Reading a nanobody interface with a Cryomorphaceae GTP-binding protein

The target is a GTP-binding protein from unclassified Cryomorphaceae, possibly a single domain of it: MKNIPDNVVFDEYELKYDAFKKPYPTSLSSPNFEKPTIRKISTSAITILKTKFKEINNEYEELLANVKYNELVYNAKYNFKPIPGQRYYLYRKENYNFLSIIKPHEWNQEFIGSFTLMSNDLWQKNS

The starting binder is a nanobody: QVQLVESGGGLVQAGGSLRLSCAASGRTSSDYSVGWFRQAPGKEREIVGAINNVANSTYYADSVRGRVTISRDYAQNTVYLQMNSLKPEDTAVYYCAARTRPKVRPYLEEDEVDYWGQGTQVTVSS

Modelled complex:
């Protein structure tokens, strides 16, 4: 059984042998043979699964944002070696971005965000 | 708690321009995605445009594309909606909305909104 339909029944792949040997239509139901009856998922269980799905989606979106941050900072212009743990500020120019220690209040540049280089070489955006 | 306050609404003649402001204040000052929504009388609220908190990417609804621009001022914690070539169909209450969770796509769904402003009336006369 390769693809699981909406109501995945445990018995579909476990009863594969019975389906091959019995000449019954695809919609035939038989009481009290090997196939167990599937109960409906409770409302509370559905709620838990939906909440977990949302949490996974949120984690995925945060990963995508972190990828974008690292693309921005690693493609930015700077002529110094960043020190892990130190905060740097990313600014936008027409054709490129650049990284600086100068805070956004100290000059008139288009500010994108502040970032810290972590020990694993990932840039983390500061709040 | 974060409070969003819209300003800049009012009465303007067709073809004119307005700039709406969305100022954020509160104990937690965070980098937000900000969306502008509008609701005309008898209609459902609709997105006008948004700017994300990842790389300041923007989204504009087709009905306003080319006529509006969203910009951000980090120092004042304010997002602007510049509207040009206004039409009577743009008459609505305009709301700013904020999402704190970062997402690369700038489009803002209503169920993602953490904070709403009170709204500001924009009226475009013929």
């Amino acid at each position: 059984m390769k693809n699981i339909p909406d109501n995945v029944v445990f018995d579909e792949y476990e009863l594969k042998y019975d389906a091959f040997k019995k000449p019954y239509p695809t919609s035939l139901s038989s009481p009290n043979f090997e196939k167990p009856t599937i109960r409906k998922i409770s409302t509370s269980a559905i709620t838990i699964l939906k909440t977990k799905f949302k949490e996974i989606n949120n984690e995925y979106e945060e990963l995508l944002a972190n990828v974008k941050y690292n693309e921005l900072v690693y493609n930015a212009k700077y002529n110094f070696k960043p020190i892990p743990g130190q905060r740097y500020y990313l600014y936008r120019k027409e054709n490129y971005n650049f990284l600086s220690i100068i805070k956004p209040h100290e000059w008139n540049q288009e500010f994108i965000g502040s970032f810290t280089l972590m020990s694993n070489d990932l840039w983390q955006k500061n709040s | 708690q974060v409070q969003l306050v819209e300003s800049g609404g009012g009465l303007v003649q067709a073809g004119g321009s307005l700039r709406l402001s969305c100022a954020a204040s509160g104990r937690t000052s965070s980098d937000y995605s900000v969306g502008w929504f509008r609701q005309a009388p008898g209609k459902e609220r609709e997105i006008v445009g948004a700017i994300n908190n990842v790389a300041n990417s923007t989204y504009y609804a087709d009905s306003v594309r080319g006529r509006v621009t969203i910009s951000r001022d980090y120092a004042q914690n304010t997002v602007y909606l510049q509207m040009n070539s206004l039409k009577p169909e743009d008459t609505a209450v305009y709301y700013c909305a904020a999402r704190t969770r970062p997402k690369v796509r700038p489009y803002l769904e209503e169920d993602e909104v953490d904070y709403w402003g009170q709204g500001t009336q924009v009226t475009v006369s013929s």

The site combines a helical face of the target, running from Lys54 to Leu72, with a patch that includes Arg92, Pro104, Phe111 and Lys125. The binder's CDR3 loop lies along the helix, CDR1 and CDR2 approach the patch, and framework Tyr74 meets target Phe111. Numbering is sequential along each chain and follows no antibody scheme.

Every structure and effect here comes from prediction, and no binding was measured. Each variant carries substitutions in the binder and is compared with the baseline, the best design up to that point.

Problem. Binder Asn53 makes a backbone hydrogen bond with target Lys125, and Asn56 grazes target Arg92 and Phe111. What does N53K+N56I do?

Solution. Computed binding goes down sharply, and the binder cannot be placed reliably. A new lysine near the target's positive side chains may be unwelcome, but either substitution could be responsible.

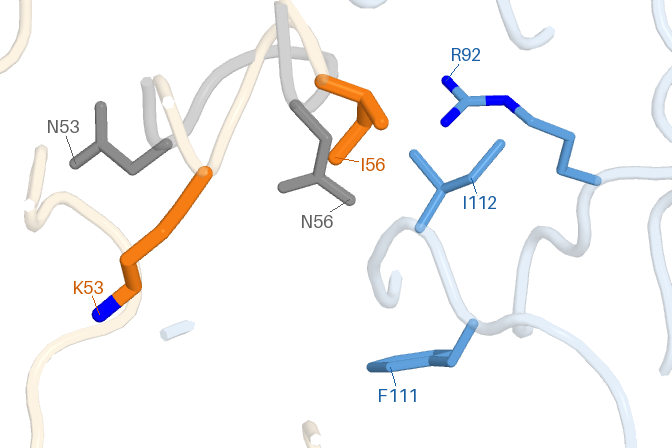
N53K+N56I laid onto the earlier pose near target Arg92, Phe111 and Ile112, with old side chains gray, new ones orange and target residues blue. These views use one predicted model apiece and draw its polar contacts as dashes; some don't hold up in repeat predictions, and the text doesn't count them.

Problem. Binder Asn52, in CDR2, has no consistent contact. How does N52W fare?

Solution. Predicted binding is stronger, and this variant becomes the baseline. Trp52 rests against target Lys68, probably covering the lysine's hydrocarbon stem with its broad ring. The binder also repositions: Ser30 reaches target Phe111 and Lys125, and Asp31 hydrogen-bonds to target Tyr69, while the original backbone bonds of Asn53 and Ala55 are lost.

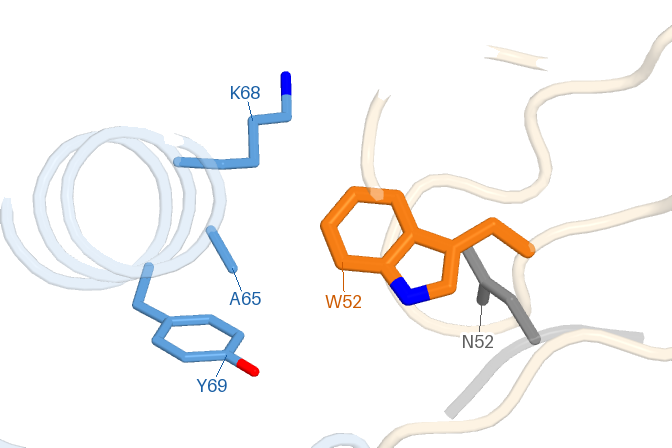
N52W with target Ala65, Lys68 and Tyr69.

Problem. Binder Val54 touches target Tyr69 and forms a backbone hydrogen bond with target Arg92. Pro102 lies against target Glu62 and Ala65. What follows from V54W+P102E?

Solution. Predicted binding is much weaker, with no dependable placement. Tryptophan may crowd the valine's space, or glutamate may repel target Glu62 and loosen a loop that proline stiffened.

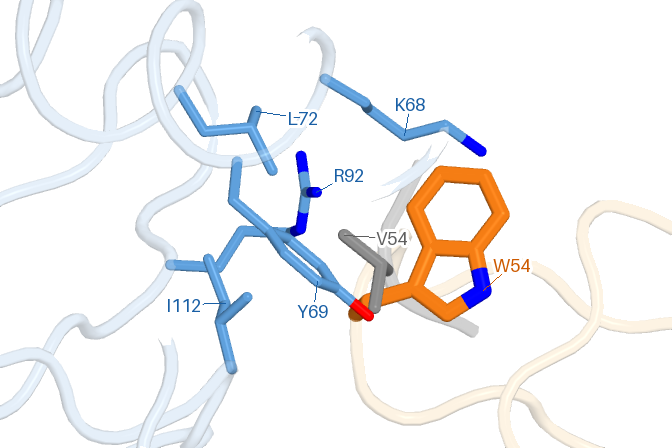
V54W with target Lys68, Tyr69, Leu72, Arg92 and Ile112.

Problem. Binder Ala55 brushes target Lys68 and Arg92, and Asp111 forms a salt bridge with target Lys54. What is the effect of A55D+D111F?

Solution. Computed binding goes down. Asp55 pairs with target Lys68, and Phe111 of the binder meets target Phe53, Lys54 and Asn57. However, the bridge to Lys54 disappears, as does one between binder Arg101 and target Glu62, and binder Glu112 comes near the like-charged target Glu61. These costs apparently outweigh the gains.

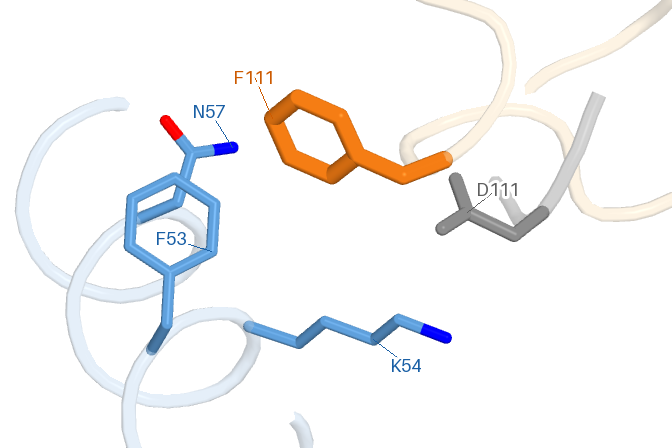
D111F with target Phe53, Lys54 and Asn57.

Problem. Binder Asn53 now has a backbone hydrogen bond with target Arg92, and Asp111 still pairs with target Lys54. What happens with N53D+D111W?

Solution. Predicted binding is weaker. Asp53 keeps the backbone bond, and Trp111 contacts target Phe53, Lys54 and Asn57. The bridges to target Lys54 and Glu62 are again lost, suggesting that an aromatic ring is a poor trade for Asp111, though neither variant tests this alone.

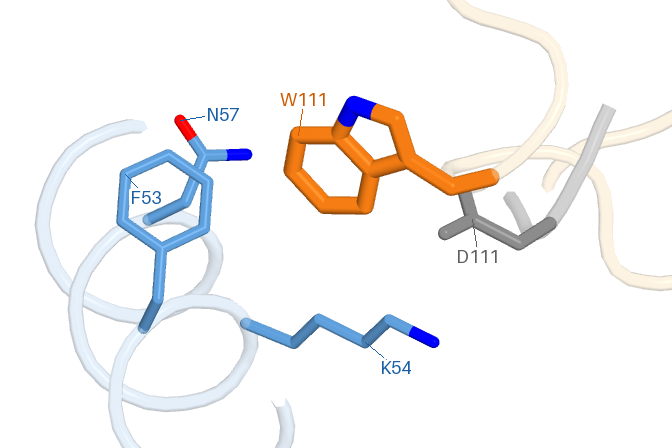
D111W with target Phe53, Lys54 and Asn57.

Problem. Binder Asp31 hydrogen-bonds to target Tyr69, which Val54 also touches. How does D31R+V54F compare?

Solution. Computed binding drops steeply, and the model settles on no trustworthy arrangement. Arginine brings positive charge toward target Lys125, while phenylalanine adds bulk at position 54. Either could disrupt the fit.

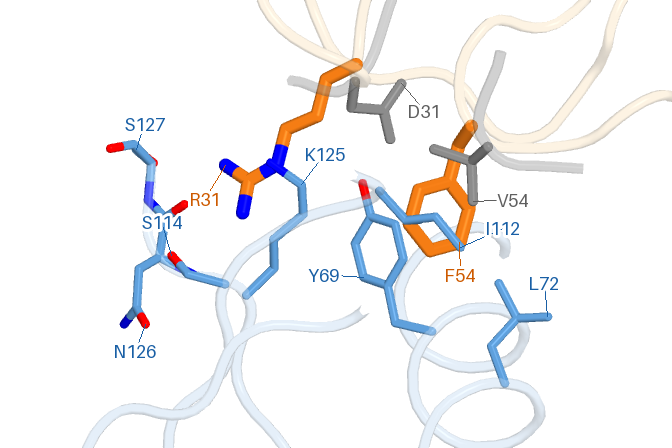
D31R+V54F laid onto the earlier pose near target Tyr69, Leu72, Ile112 and Lys125.

Problem. Binder Asn56 makes only glancing contact with target Arg92. What does N56D change?

Solution. Predicted binding is weaker. Despite its opposite charge, Asp56 forms no salt bridge with the arginine, and binder Trp52 actually gains contact with target Ala65 and Tyr69. The contacts leave the decline unexplained.

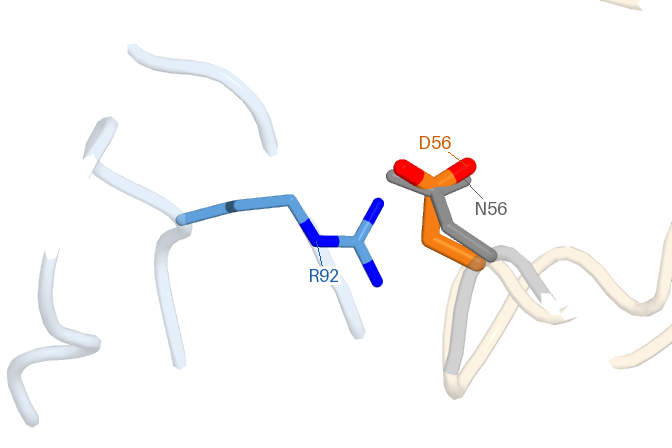
N56D with target Arg92.

Problem. Binder Tyr32 has no lasting contact, and Asn53 bonds to target Arg92 through the backbone. What comes of Y32E+N53W?

Solution. Computed binding goes up, and both substitutions enter the baseline. Trp53 retains the backbone bond, and Glu32 shows no stable contact in this model. Nearby, binder Trp52 extends over target Ala65 and Tyr69, and Asn56 hydrogen-bonds to target Arg92, although binder contacts with target Glu110 lapse. The pair may seat CDR2 better, but the credit cannot be divided.

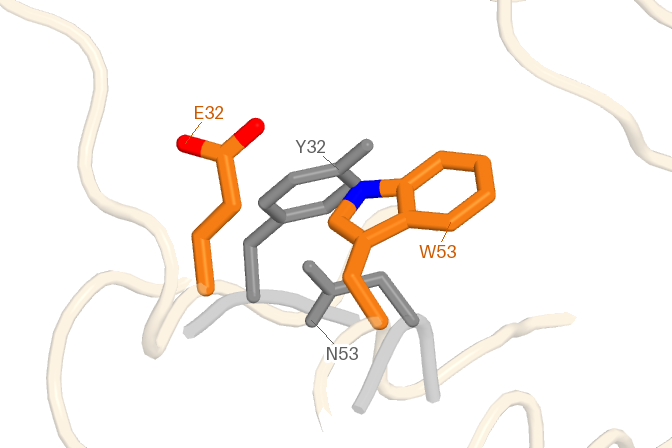
Y32E+N53W, with no target residue close enough to be drawn.

Problem. Neither Thr28 nor Val34, in the binder's CDR1, holds on to the target. What does T28K+V34T do?

Solution. Predicted binding is stronger, so both are carried forward. Neither new residue makes a consistent contact. An effect on loop shape is possible, but the interface offers no explanation.

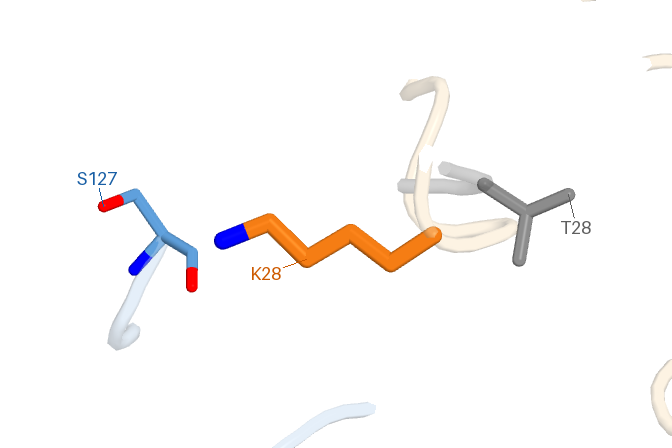
T28K with target Ser127.

Problem. Binder Ala55 sits just within reach of target Lys68 and Arg92. How does A55L fare?

Solution. Computed binding is essentially unchanged, and the baseline keeps alanine. Leu55 reaches target Lys68 and Leu72, while binder Asn56 loses some contact with target Arg92. The gain and loss may cancel.

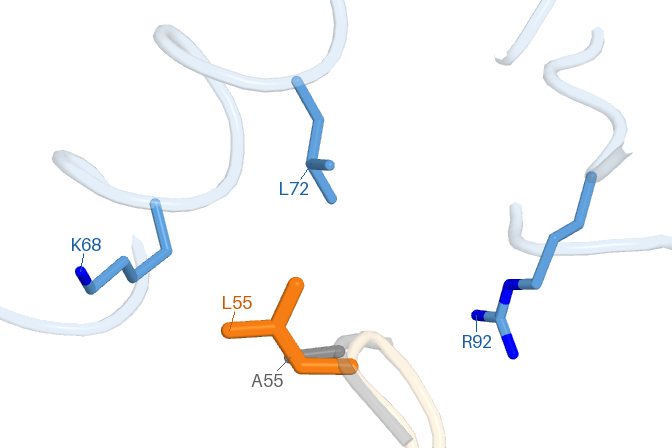
A55L with target Lys68, Leu72 and Arg92.

Problem. Binder Trp52 covers target Ala65, Lys68 and Tyr69. What is the result of W52D?

Solution. Predicted binding is far weaker. Asp52 makes no sustained contact, even with the lysine, and binder Asn56 loses its hydrogen bond to target Arg92. This spot seems to need a broad nonpolar surface more than a complementary charge.

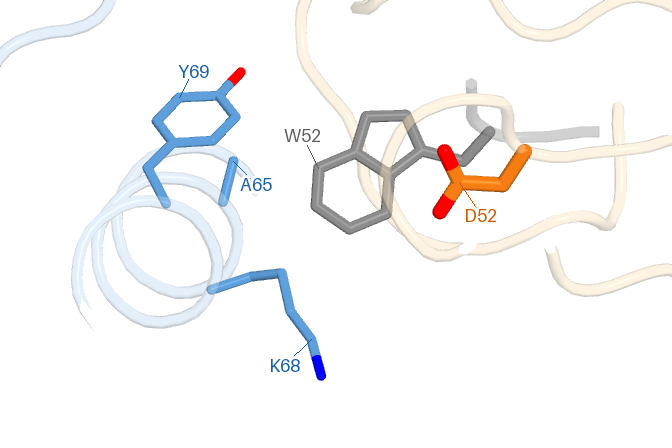
W52D with target Ala65, Lys68 and Tyr69.

Problem. With Trp52 spanning those same target residues, what does W52Y do?

Solution. Computed binding goes down, though less than with aspartate. Tyr52 only skims target Ala65 and Tyr69, so its smaller ring probably fills too little of the space.

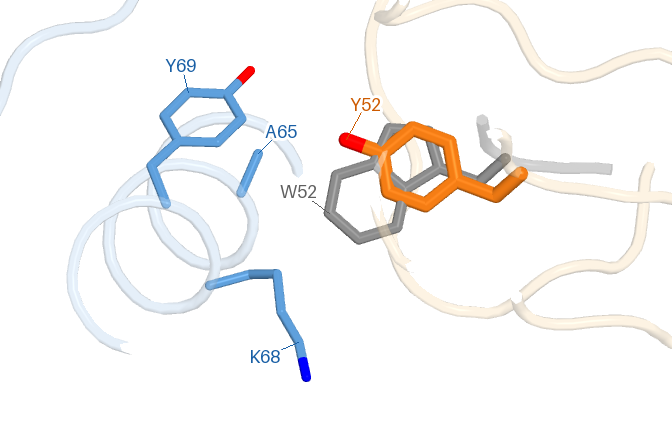
W52Y with target Ala65, Lys68 and Tyr69.

Problem. In the current baseline, binder Glu32 hydrogen-bonds to target Tyr69 and forms a salt bridge with target Lys125. Arg101 leans on target Asn58 and pairs with target Glu62. What follows from E32D+R101P?

Solution. Predicted binding is weaker, and the binder shifts. The shorter Asp32 loses both partners, which binder Asp31 then contacts. Pro101 touches target Asn58, Glu61 and Glu62 but cannot form a salt bridge. Lost reach and lost charge are both plausible causes.

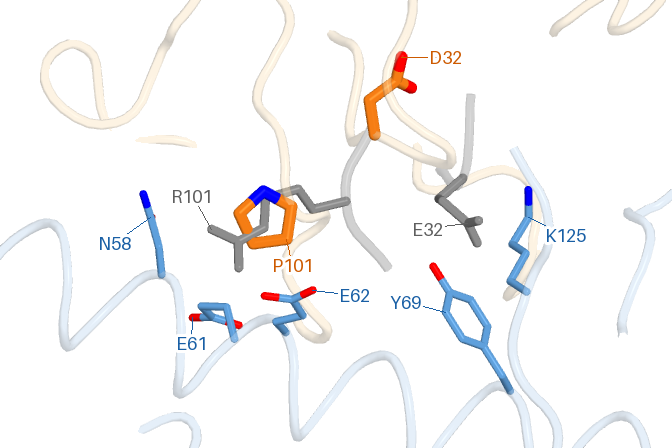
E32D+R101P with target Asn58, Glu61, Glu62, Tyr69 and Lys125.

Problem. Binder Trp53 and Asn56 both hydrogen-bond to target Arg92, the former through the backbone. What happens with W53N+N56D?

Solution. Computed binding falls a long way. Asn53 keeps the backbone bond, but Asp56 touches the arginine without bonding, and binder Glu32 loses target Tyr69 and Lys125 as the pose moves. N56D alone cost less on an earlier baseline, hinting that Trp53 helps hold the arrangement.

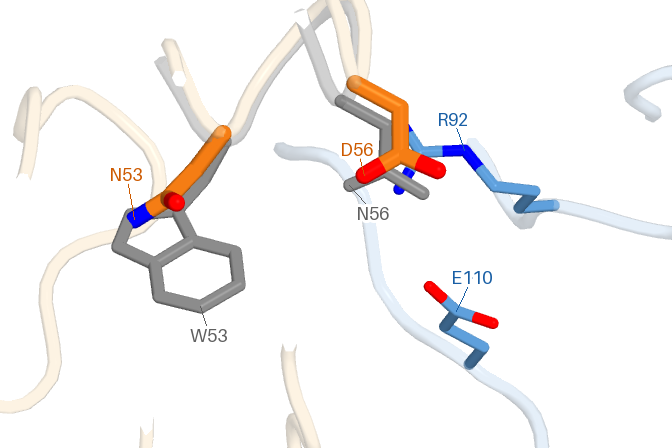
W53N+N56D with target Arg92 and Glu110.

Problem. Binder Arg101 pairs with target Glu62. Val104 nestles against target Leu64 and Ala65, with a backbone hydrogen bond to target Glu61. How does R101N+V104Y compare?

Solution. Predicted binding is much weaker. Asn101 scarcely reaches Glu62, and Tyr104 meets target Leu64 and Lys68 without the backbone bond. Removing the charge and adding bulk may each unseat CDR3.

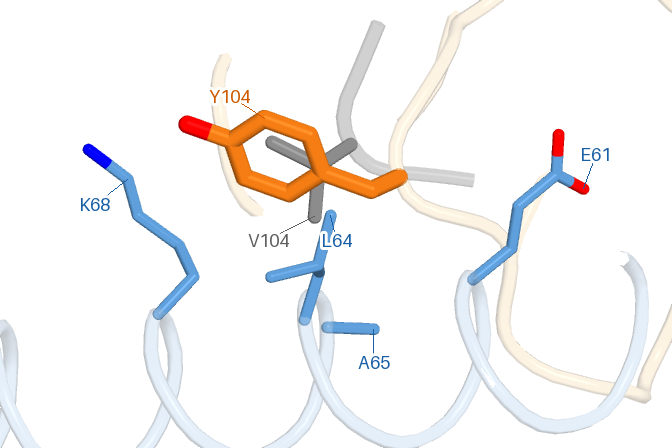
V104Y with target Glu61, Leu64, Ala65 and Lys68.

Problem. Binder Trp52 lies across target Ala65, Lys68 and Tyr69, while Arg101 engages target Asn58 and Glu62. What does W52Y+R101I do?

Solution. Computed binding goes down sharply. Tyr52 again makes only light contact, and Ile101 touches Asn58 and Glu62 without a salt bridge. W52Y alone cost less on this baseline, so R101I adds a penalty, probably through the missing charge pair.

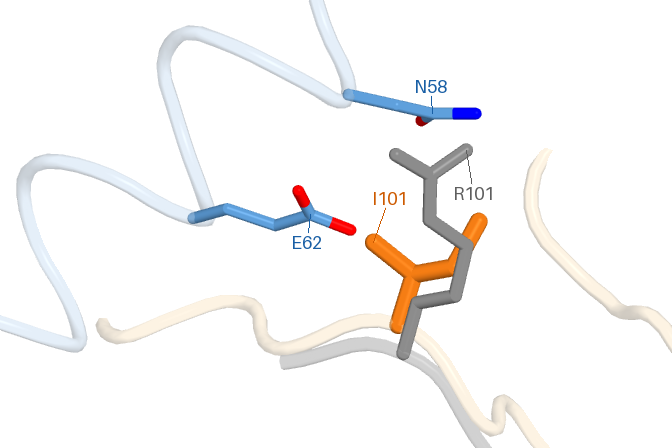
R101I with target Asn58 and Glu62.

Problem. Binder Ala55 grazes target Lys68 and Arg92, and Val104 contacts target Glu61, Leu64 and Ala65. What is the effect of A55I+V104L?

Solution. Predicted binding is far weaker. Ile55 touches target Leu72, and Leu104 keeps all the valine's partners, so the contacts do not account for the drop. Leucine was tolerated at 55, which casts suspicion on V104L, but isoleucine branches closer to the backbone and could itself strain CDR2.

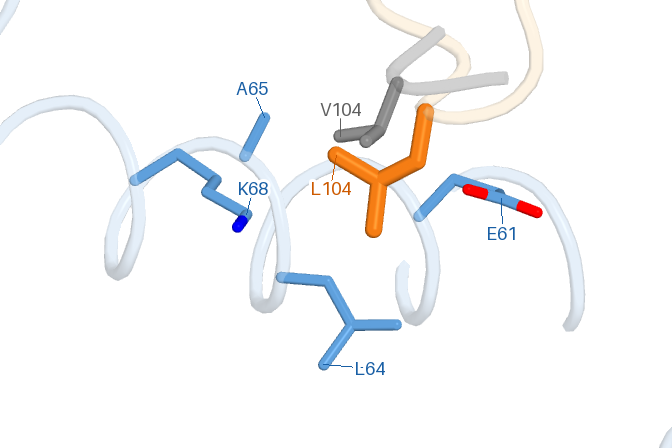
V104L with target Glu61, Leu64, Ala65 and Lys68.

The best design overall carries T28K+Y32E+V34T+N52W+N53W. Its predicted binding is much stronger than that of the starting nanobody, and its interface is modelled with confidence: QVQLVESGGGLVQAGGSLRLSCAASGRKSSDESTGWFRQAPGKEREIVGAIWWVANSTYYADSVRGRVTISRDYAQNTVYLQMNSLKPEDTAVYYCAARTRPKVRPYLEEDEVDYWGQGTQVTVSS

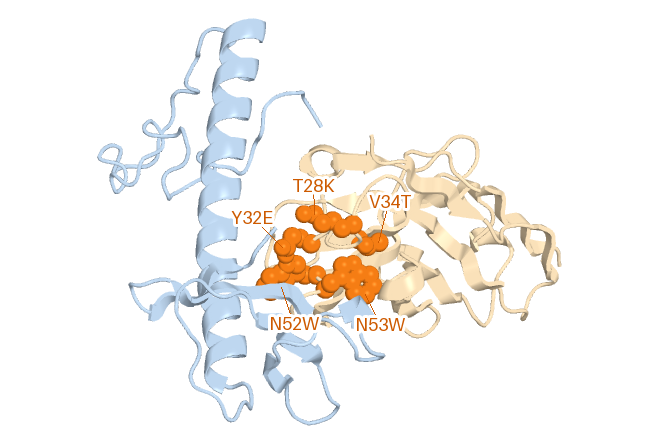
The final complex, with the target pale blue, the binder pale orange and side chains that differ from the start shown as orange spheres.

For this target, the predictions most clearly favor tryptophan at binder position 52, spread over target Ala65, Lys68 and Tyr69. Beside it, Trp53 and Val54 provide backbone bonds to target Arg92, and neutral Asn56 adds a hydrogen bond. Position 32 appears to suit an acid long enough to reach target Tyr69 and Lys125. Framework Tyr74 rests on target Pro104 and Phe111, while Lys28 and Thr34 help as a pair for reasons that remain unclear.

Along the helix, the predictions favor a positive Arg101 opposite target Glu62, followed by Pro102, Lys103 and a compact Val104 against target Leu64 and Ala65. They disfavor a smaller residue at 52 and aspartate at 56. On the less certain evidence of paired substitutions, they also argue against extra bulk at 54 or 104, an uncharged residue at 101, new positive charge at 31 or 53, and aromatic replacements for Asp111.